# Fitting a nanobody to a MaoC family dehydratase

How do you grip a protein surface where greasy side chains sit among charged ones? Covering the hydrocarbon is favorable, but every polar group buried along with it needs a partner to replace its water. That is the problem at this largely loop-built site on a MaoC family dehydratase from Nitrospinaceae.

Target: MPKFKEIQIGDSASIERVICLKDIETFSNLTGDKNPLHVDQSFAEKSKFGSRVAHGMLTSSFISTLIGVTLPGEGSIITNISLDFRKPVFIDDSLRTTIEVTKKIDLSKQVHFKIKICNQHSEVVISGIVKAICRE

Starting nanobody: QVQLQESGGGLVQPGGSLRLSCAASGFAISKYAMRWYRQAPGEEREFVAFIYLRGGETNYADSVKGRFTISRDNGKNTLYLQMNSLKPEDTAVYFCVARIGAMEFSWGQGTQVTVSS

Modelled complex:
């Protein structure tokens, strides 16, 4: 894992995940978010989406994986996440989450990232910014 | 160009069966979520059946559950709807639909199914 001084603007990391029904059920049970758009097929069929949609917080959660495991990695602390939820995510969609370093602040060892999450149709479903402090 | 063409509709007696086909061109159905909708005269379009992109998991409207089966043959690039135990209320134009983006759909022209004695 890179130390703060080894991180450069333009450095990136990505992770791919398929959002399966079990993930949605697990997230719903864990968090208590049982909004019928996520968990009730009959309700969701009647919505403008036509089927159940994944929780936005579940689909964006892999940002935390990249920050905490890969870049900056172990010991890093997320201090801010700002996200736009642009398009729905459905069961069996494949998501690619990418973070890219856009800024470093030496005094606080803070790194800023731009975030893009794309589906299998190459559409941006989530975009935004994350700020994290490196362990060093 | 994404194109969908339904076939296999027709006139059938109550209790009969039909198999609808939807030939896809311009894309591989293995990469897209596929659905069947129907529209009876004077009514809005109604969801019938859905097949998920991966694993072949399916969902059905309550009105057709147990009687209709959605399936696909990726080698023939064709979606199917097997309709058994047909009832007069199943009379409608049936449409094949592909989800080609998160909120973007491609529709076929439809095929008429008429269930009448």
């Amino acid at each position: 894992m890179p130390k703060f001084k080894e991180i450069q603007i333009g450095d990136s990391a990505s992770i791919e995940r398929v959002i399966c029904l079990k993930d949605i059920e697990t997230f719903s049970n864990l968090t208590g978010d049982k909004n019928p758009l996520h968990v009730d097929q009959s309700f969701a069929e009647k919505s403008k989406f036509g089927s159940r949609v994944a929780h936005g917080m579940l689909t964006s959660s892999f940002i935390s994986t990249l920050i905490g495991v890969t870049l900056p990695g172990e010991g890093s602390i997320i201090t801010n996440i700002s996200l736009d939820f642009r398009k729905p995510v459905f069961i069996d969609d494949s998501l690619r989450t990418t973070i890219e370093v856009t800024k470093k602040i030496d005094l606080s060892k803070q790194v800023h990232f731009k975030i893009k999450i794309c589906n299998q149709h190459s559409e941006v479903v989530i975009s935004g910014i994350v700020k994290a402090i490196c362990r060093e | 160009q994404v194109q969908l063409q339904e076939s296999g509709g027709g006139l059938v007696q109550p209790g009969g069966s039909l198999r609808l086909s939807c030939a896809a061109s311009g894309f591989a159905i293995s990469k897209y979520a596929m659905r069947w909708y129907r529209q009876a005269p004077g009514e809005e379009r109604e969801f019938v059946a859905f097949i998920y992109l991966r694993g072949g998991e399916t969902n059905y409207a309550d009105s057709v559950k147990g009687r209709f089966t959605i399936s696909r043959d990726n080698g023939k690039n064709t979606l199917y709807l097997q309709m058994n135990s047909l009832k007069p209320e199943d009379t409608a134009v049936y449409f094949c639909v592909a989800r080609i983006g998160a909120m973007e759909f491609s529709w076929g022209q439809g095929t008429q199914v008429t269930v009448s004695s």

Residues are numbered sequentially along each chain, without an antibody scheme. All structures and binding changes here are computed rather than measured. Each mutant is built on, and compared with, the best so far, which we call the working design. Mutations are always in the binder.

## 1. Positions 57, 100, 101 and 102

We begin with Glu57 to Ser in CDR2, plus Ile100 to Leu, Gly101 to Arg and Ala102 to Gly in CDR3. Predicted binding is weaker. The first three originally only graze the target, whereas Ala102 rests against target Lys87 and Pro88 and hydrogen-bonds through its backbone to Glu123. Losing its methyl may matter, but the mutant cannot be placed reliably and no single mutation takes the blame.

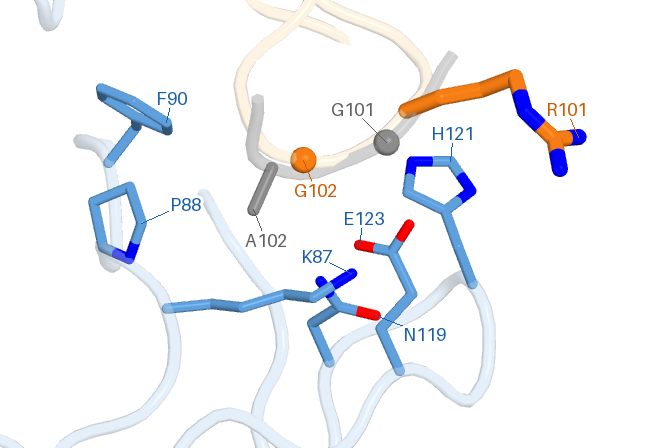
Ala102 to Gly and Gly101 to Arg near target Lys87, Pro88, His121 and Glu123, with old side chains gray, new ones orange and target residues blue. Each close-up shows one of several predicted models, with close polar atoms joined by dashes; only those that persist from model to model count as bonds in the text.

## 2. Position 54

Arg54 to Tyr, in CDR2, ranks lower. The arginine lies along target Val18 and Asp92 and hydrogen-bonds with the Asp92 residue. Tyrosine leaves the binding position uncertain, perhaps because a stiff, neutral ring cannot replace a flexible cation beside an acid.

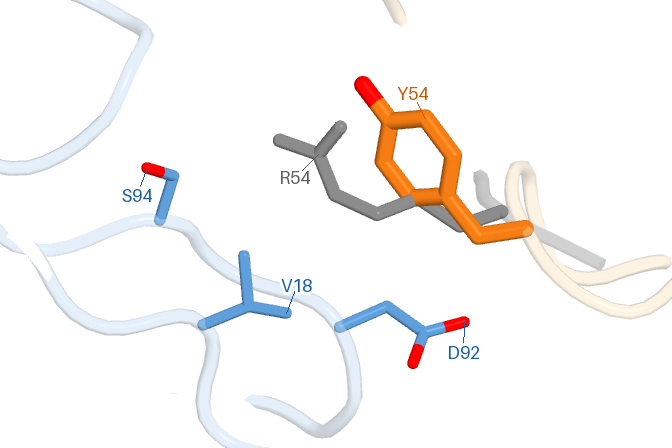
Arg54 to Tyr, laid onto the earlier pose, with target Val18 and Asp92.

## 3. Positions 52 and 101

Tyr52 to Asp with Gly101 to Lys is expected to hurt. The binder's Tyr52, in CDR2, covers target Ile91, and a small carboxylate seems a poor partner for that hydrocarbon. With no dependable complex to inspect, the lysine remains a suspect too.

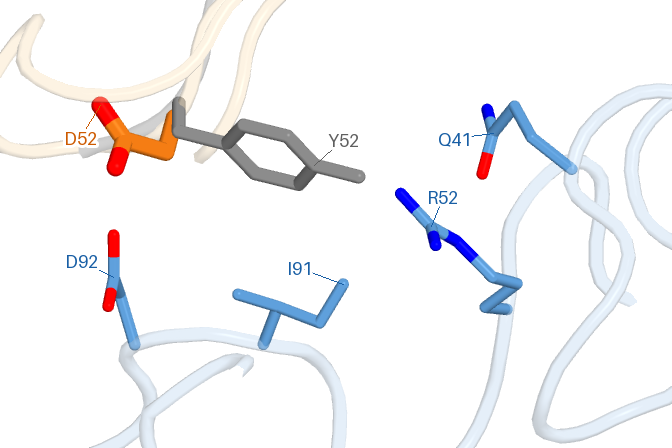
Tyr52 to Asp beside target Arg52, Ile91 and Asp92.

## 4. Positions 100 and 101

With Ile100 to Leu and Gly101 to Phe, predicted binding weakens. Both original residues brush target His121, and the glycine also skims Glu123. Extra bulk might fill a gap or crowd the loop, but here it yields no convincing arrangement.

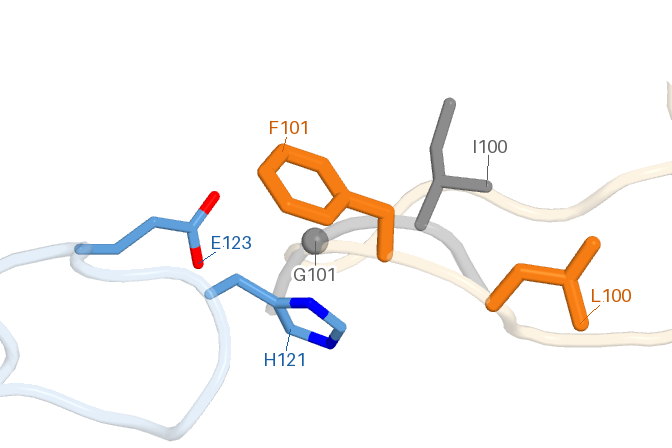
Gly101 to Phe and Ile100 to Leu near target His121 and Glu123.

## 5. Position 102

Ala102 to Arg, on its own, ranks lower. Alanine nestles against target Lys87 and Pro88 while its backbone bonds to Glu123. The mutant's placement is unclear, but a long cation plausibly suffers from both the tight space and the neighboring lysine.

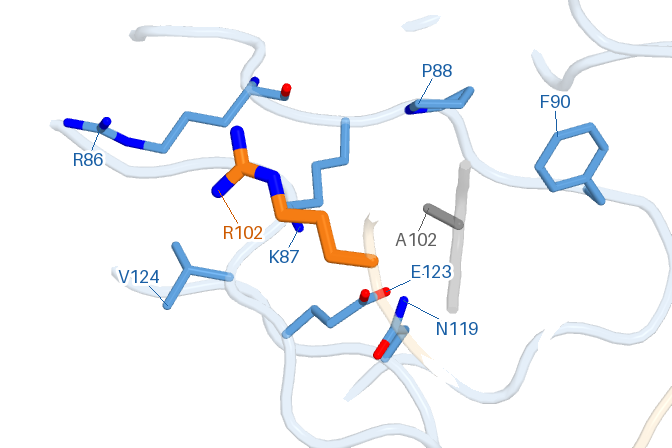
Ala102 to Arg, laid onto the earlier pose, among target Lys87, Pro88 and Glu123.

## 6. Position 101

Gly101 to Ser is expected to hurt. Glycine's faint contact with target His121 and Glu123 does not explain why so small an addition unsettles the modelled complex. CDR3 may need a backbone shape that glycine adopts most easily.

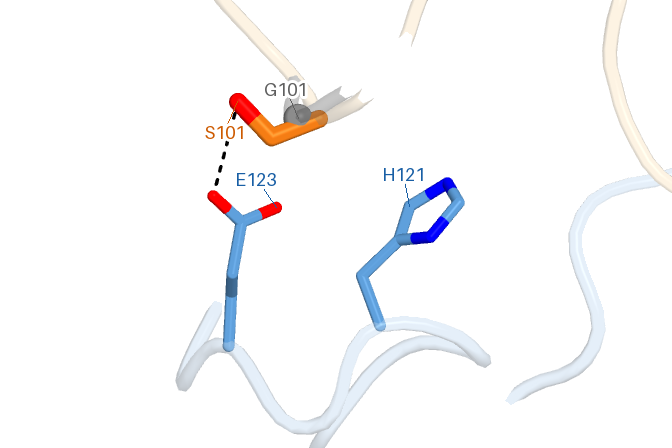
Gly101 to Ser beside target His121 and Glu123.

## 7. Positions 32 and 100

Next come Tyr32 to Trp, in CDR1, and Ile100 to Val. Predicted binding is stronger, and this becomes the working design. Tyrosine simply leans on target His121, while tryptophan keeps that contact and adds a hydrogen bond. Val100 now makes a backbone hydrogen bond to the same histidine, perhaps because a shorter side chain lets the loop approach. We cannot divide the credit.

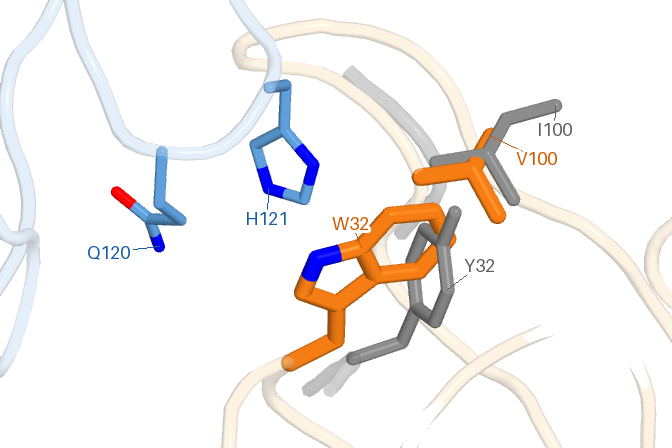
Tyr32 to Trp and Ile100 to Val with target Gln120 and His121.

## 8. Positions 99 and 103

Arg99 to Glu with Met103 to Val, both in CDR3, ranks far lower. Arg99 lies against target Phe90, and Met103 reaches Phe49 and Pro88. No credible complex emerges. Glutamate would bring negative charge near target Asp93, arginine's salt-bridge partner in the starting design, and valine may be too short to replace methionine.

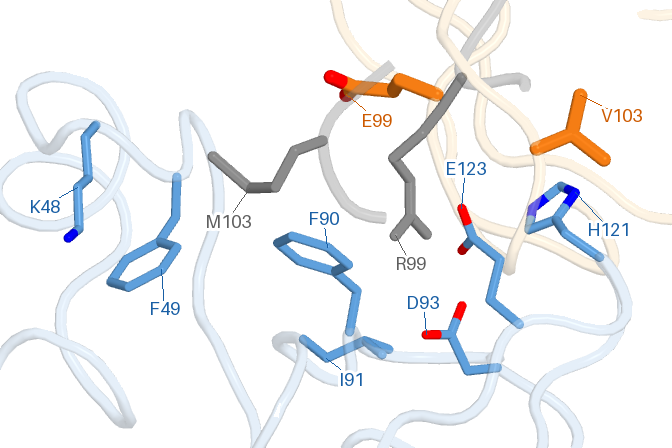
Arg99 to Glu and Met103 to Val, laid onto the earlier pose, with target Phe49, Phe90 and Asp93.

## 9. Positions 50 and 101

Phe50 to Tyr, in CDR2, together with Gly101 to Asn makes predicted binding much weaker. Phe50 has no consistent target contact and Gly101 only marginal ones, so lost contacts explain little, and the new geometry is unresolved. The result does fit a preference for glycine at 101.

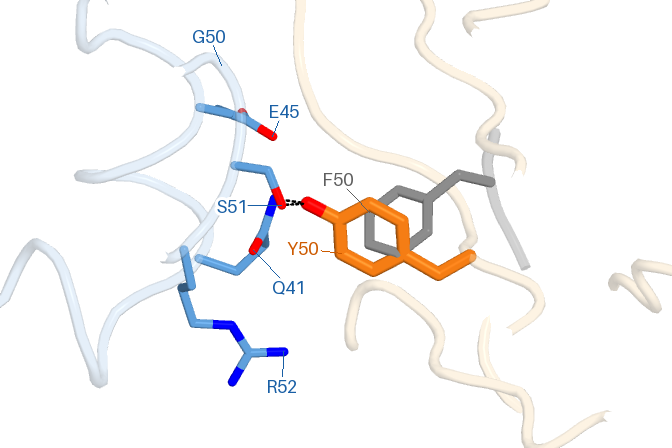
Phe50 to Tyr facing target Gln41, Glu45 and Ser51.

## 10. Positions 32, 54, 100 and 101

Trp32 to Tyr, Arg54 to Asn, Val100 to Leu and Gly101 to Pro are together expected to hurt badly. They alter both residues bonding to target His121, shorten the side chain covering Val18 and Asp92, and stiffen CDR3. Any of these could explain why the mutant finds no clear seat.

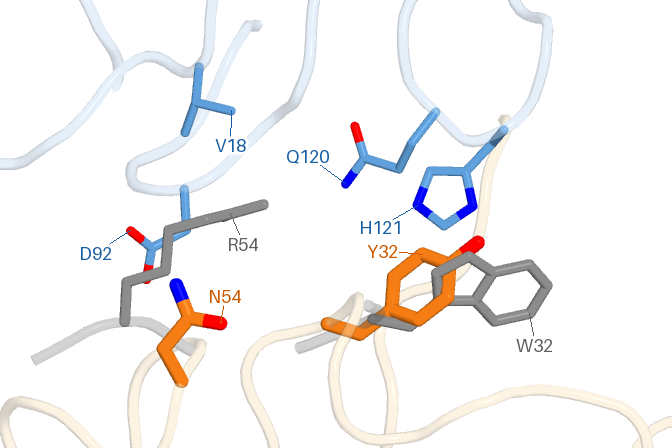
Arg54 to Asn and Trp32 to Tyr, laid onto the earlier pose, with target Val18, Asp92 and His121.

## 11. Position 53

Leu53 to Tyr, in CDR2, ranks far lower. Leucine sits against target Asp92 and hydrogen-bonds to it through the backbone. Tyrosine has the same backbone, so its larger ring probably disturbs the fit, though the mutant's structure is too uncertain to show how.

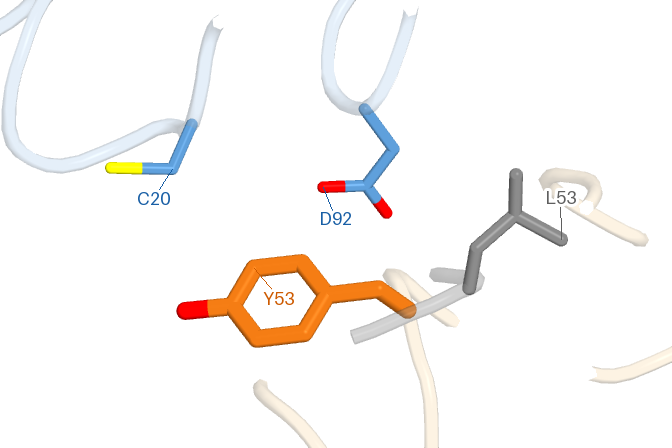
Leu53 to Tyr near target Cys20 and Asp92.

## 12. Position 52

Tyr52 to Leu strengthens predicted binding, and we carry it forward. In the previous working design, the tyrosine covers target Ile91 and hydrogen-bonds to target Arg52. Leucine keeps the hydrophobic contact and gives up the bond, while binder Glu57 gains a salt bridge to that arginine. Removing the ring may give the charged pair room to meet.

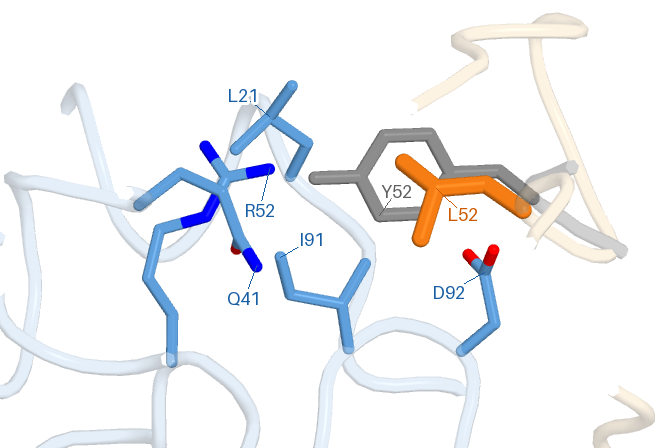
Tyr52 to Leu with target Arg52 and Ile91.

## 13. Position 57

For Glu57 to Arg, predicted binding is far weaker. The mutation removes the acid paired with target Arg52 and puts a like charge in its place. That probably explains why, in this setting, the binder has no well-defined position.

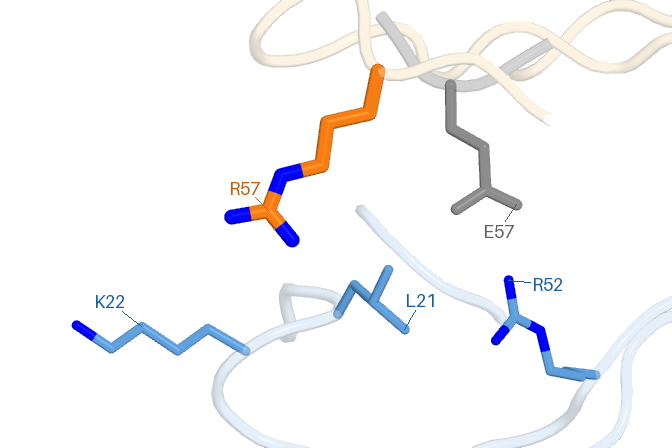
Glu57 to Arg near target Leu21, Lys22 and Arg52.

## 14. Positions 31, 100, 101 and 102

Lys31 to Arg in CDR1, with Val100 to Gly, Gly101 to Tyr and Ala102 to Asp, ranks far lower. Binder residues 31, 100 and 102 make backbone hydrogen bonds to target Gln120, His121 and Glu123, respectively. The mutant cannot be positioned with any certainty. Moving the glycine may reshape CDR3, and the aspartate could repel Glu123.

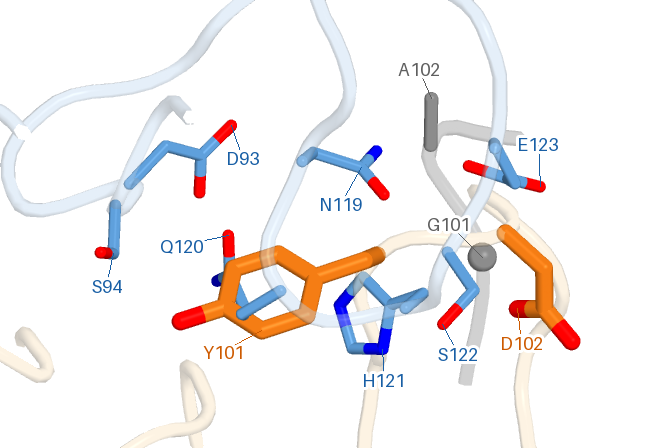
Gly101 to Tyr and Ala102 to Asp, laid onto the earlier pose, with target Gln120, His121 and Glu123.

## 15. Positions 32 and 53

Trp32 to Leu with Leu53 to Tyr is expected to hurt considerably. Leu32 hardly reaches target His121, losing tryptophan's hydrogen bond and close fit. Tyr53 stays against target Asp92 and bonds to its backbone and to Gln120, while binder Arg99 gains a salt bridge to Asp93. New polar contacts do not guarantee a higher rank.

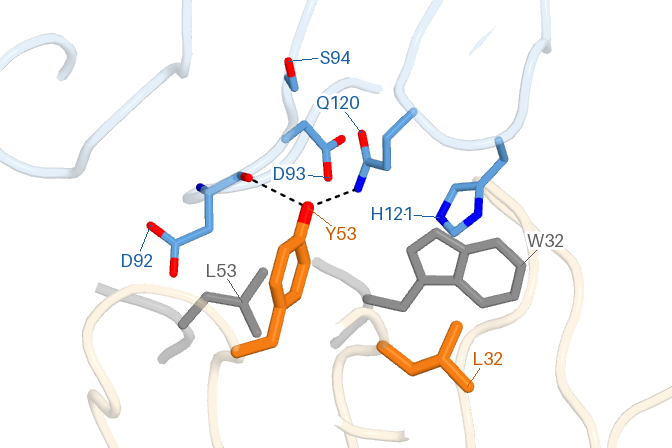
Leu53 to Tyr and Trp32 to Leu with target Asp92, Gln120 and His121.

## 16. Positions 32 and 102

With Trp32 to Tyr and Ala102 to Ser, predicted binding is much weaker. Tyrosine still meets target His121, but without the hydrogen bond. Serine retains alanine's contacts and adds a bond to the backbone of target Pro88. The lost bond, or the cost of burying a hydroxyl, may outweigh that addition.

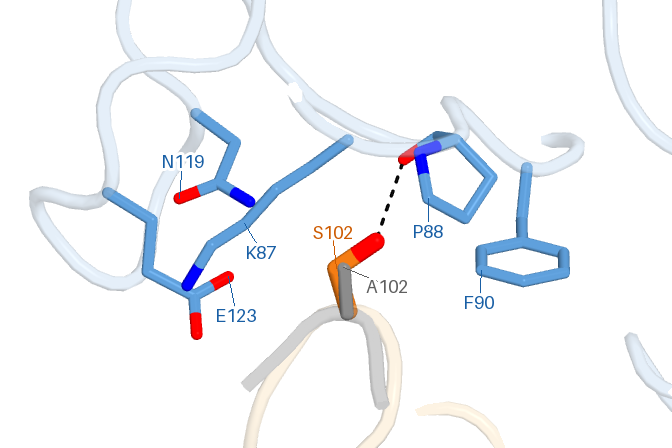
Ala102 to Ser among target Lys87, Pro88 and Glu123.

## 17. Positions 32, 33, 50 and 57

Now we combine Trp32 to Leu, Ala33 to Glu, Phe50 to His and Glu57 to Arg. This mutant ranks far higher and becomes the working design.

The binder shifts on the target. In CDR1, Glu33 hydrogen-bonds to target Ser51, where alanine had no steady contact, and Leu32 largely lets go of His121. His50 lightly touches target Gln41 and Ser51, whereas phenylalanine rested on Gln41. Arg57 gives up the salt bridge and lies against target Leu21.

Elsewhere, binder Arg35 moves its hydrogen bond from the backbone of target Gly50 to that of Phe49, and settles against Gly50. Binder Asn59 meets Gln41, and Leu53 loses its backbone bond to Asp92.

Notice that Arg57 alone ranked far lower, as did an earlier mutant containing Leu32. The shift may accommodate them, and Glu33 may offset the lost negative charge, but the gain belongs to the combination.

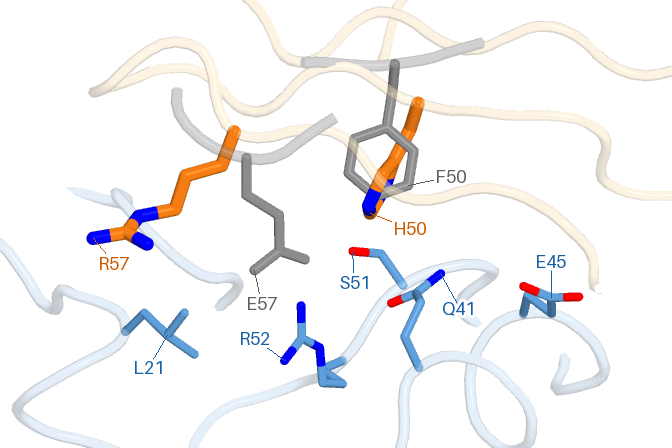
Phe50 to His and Glu57 to Arg with target Leu21, Gln41, Ser51 and Arg52.

## 18. Positions 50, 52, 53 and 99

His50 to Tyr, Leu52 to Ile, Leu53 to Tyr and Arg99 to Lys make predicted binding far weaker. The two leucines contact target Ile91 and Asp92, while Arg99 spans Phe90 and Asp93. Lysine keeps the charge but lacks arginine's flat, bond-rich tip. Without a trustworthy structure we cannot separate the effects, although Tyr53 has already ranked far lower on its own.

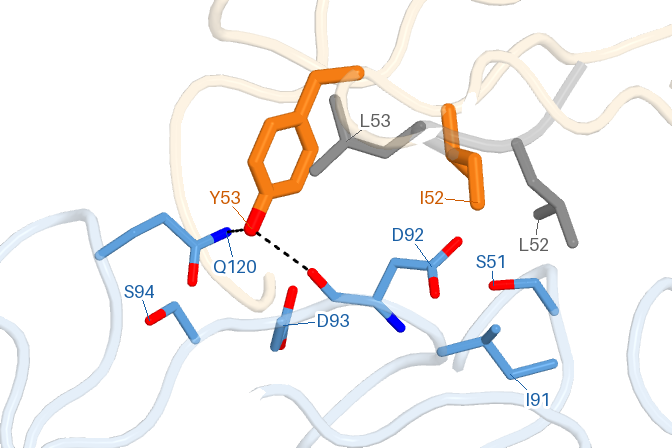
Leu53 to Tyr and Leu52 to Ile near target Ile91, Asp92 and Gln120.

## What this target wants from a binder

The best design overall is mutant 17, which also inherits Val100 and Leu52. It ranks far higher than the start, and its interface is predicted with confidence.

Final nanobody: QVQLQESGGGLVQPGGSLRLSCAASGFAISKLEMRWYRQAPGEEREFVAHILLRGGRTNYADSVKGRFTISRDNGKNTLYLQMNSLKPEDTAVYFCVARVGAMEFSWGQGTQVTVSS

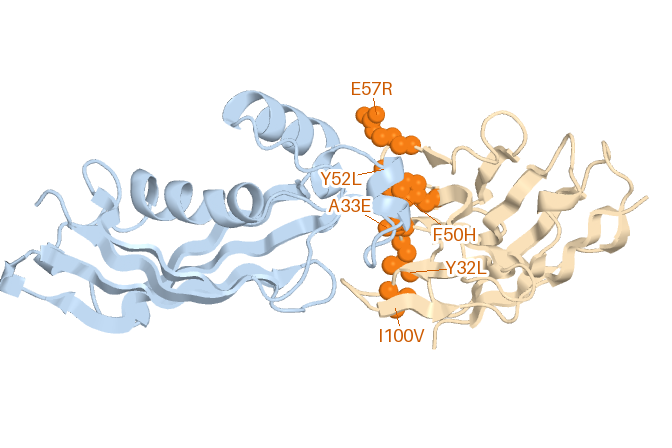
The final complex, with the target pale blue, the binder pale orange and side chains that differ from the start as orange spheres.

The predictions favor a binder built around the target's stretch from Phe90 to Asp93. Leucines at binder positions 52 and 53 meet Ile91 and Asp92. Arginines at 54 and 99 suit places where acid adjoins hydrocarbon: Val18 with Asp92, and Phe90 with Asp93.

In CDR3, they favor compact residues, Val100, Gly101 and Ala102, with backbone bonds to target His121 and Glu123, followed by a long, hydrophobic Met103 against Phe49 and Pro88.

Along the target's loop from Phe49 to Arg52, the favored binder offers hydrogen-bonding side chains in Glu33, Arg35 and Asn59, with framework Phe47 against nearby Glu45. Leu32, Glu33, His50 and Arg57 are supported only as a set.

The predictions argue against tyrosine at 53 or 54, arginine at 102, replacing Gly101, and reversing the charge at 57 in isolation. They favor side chains that fit together over those that merely add a hydrogen bond.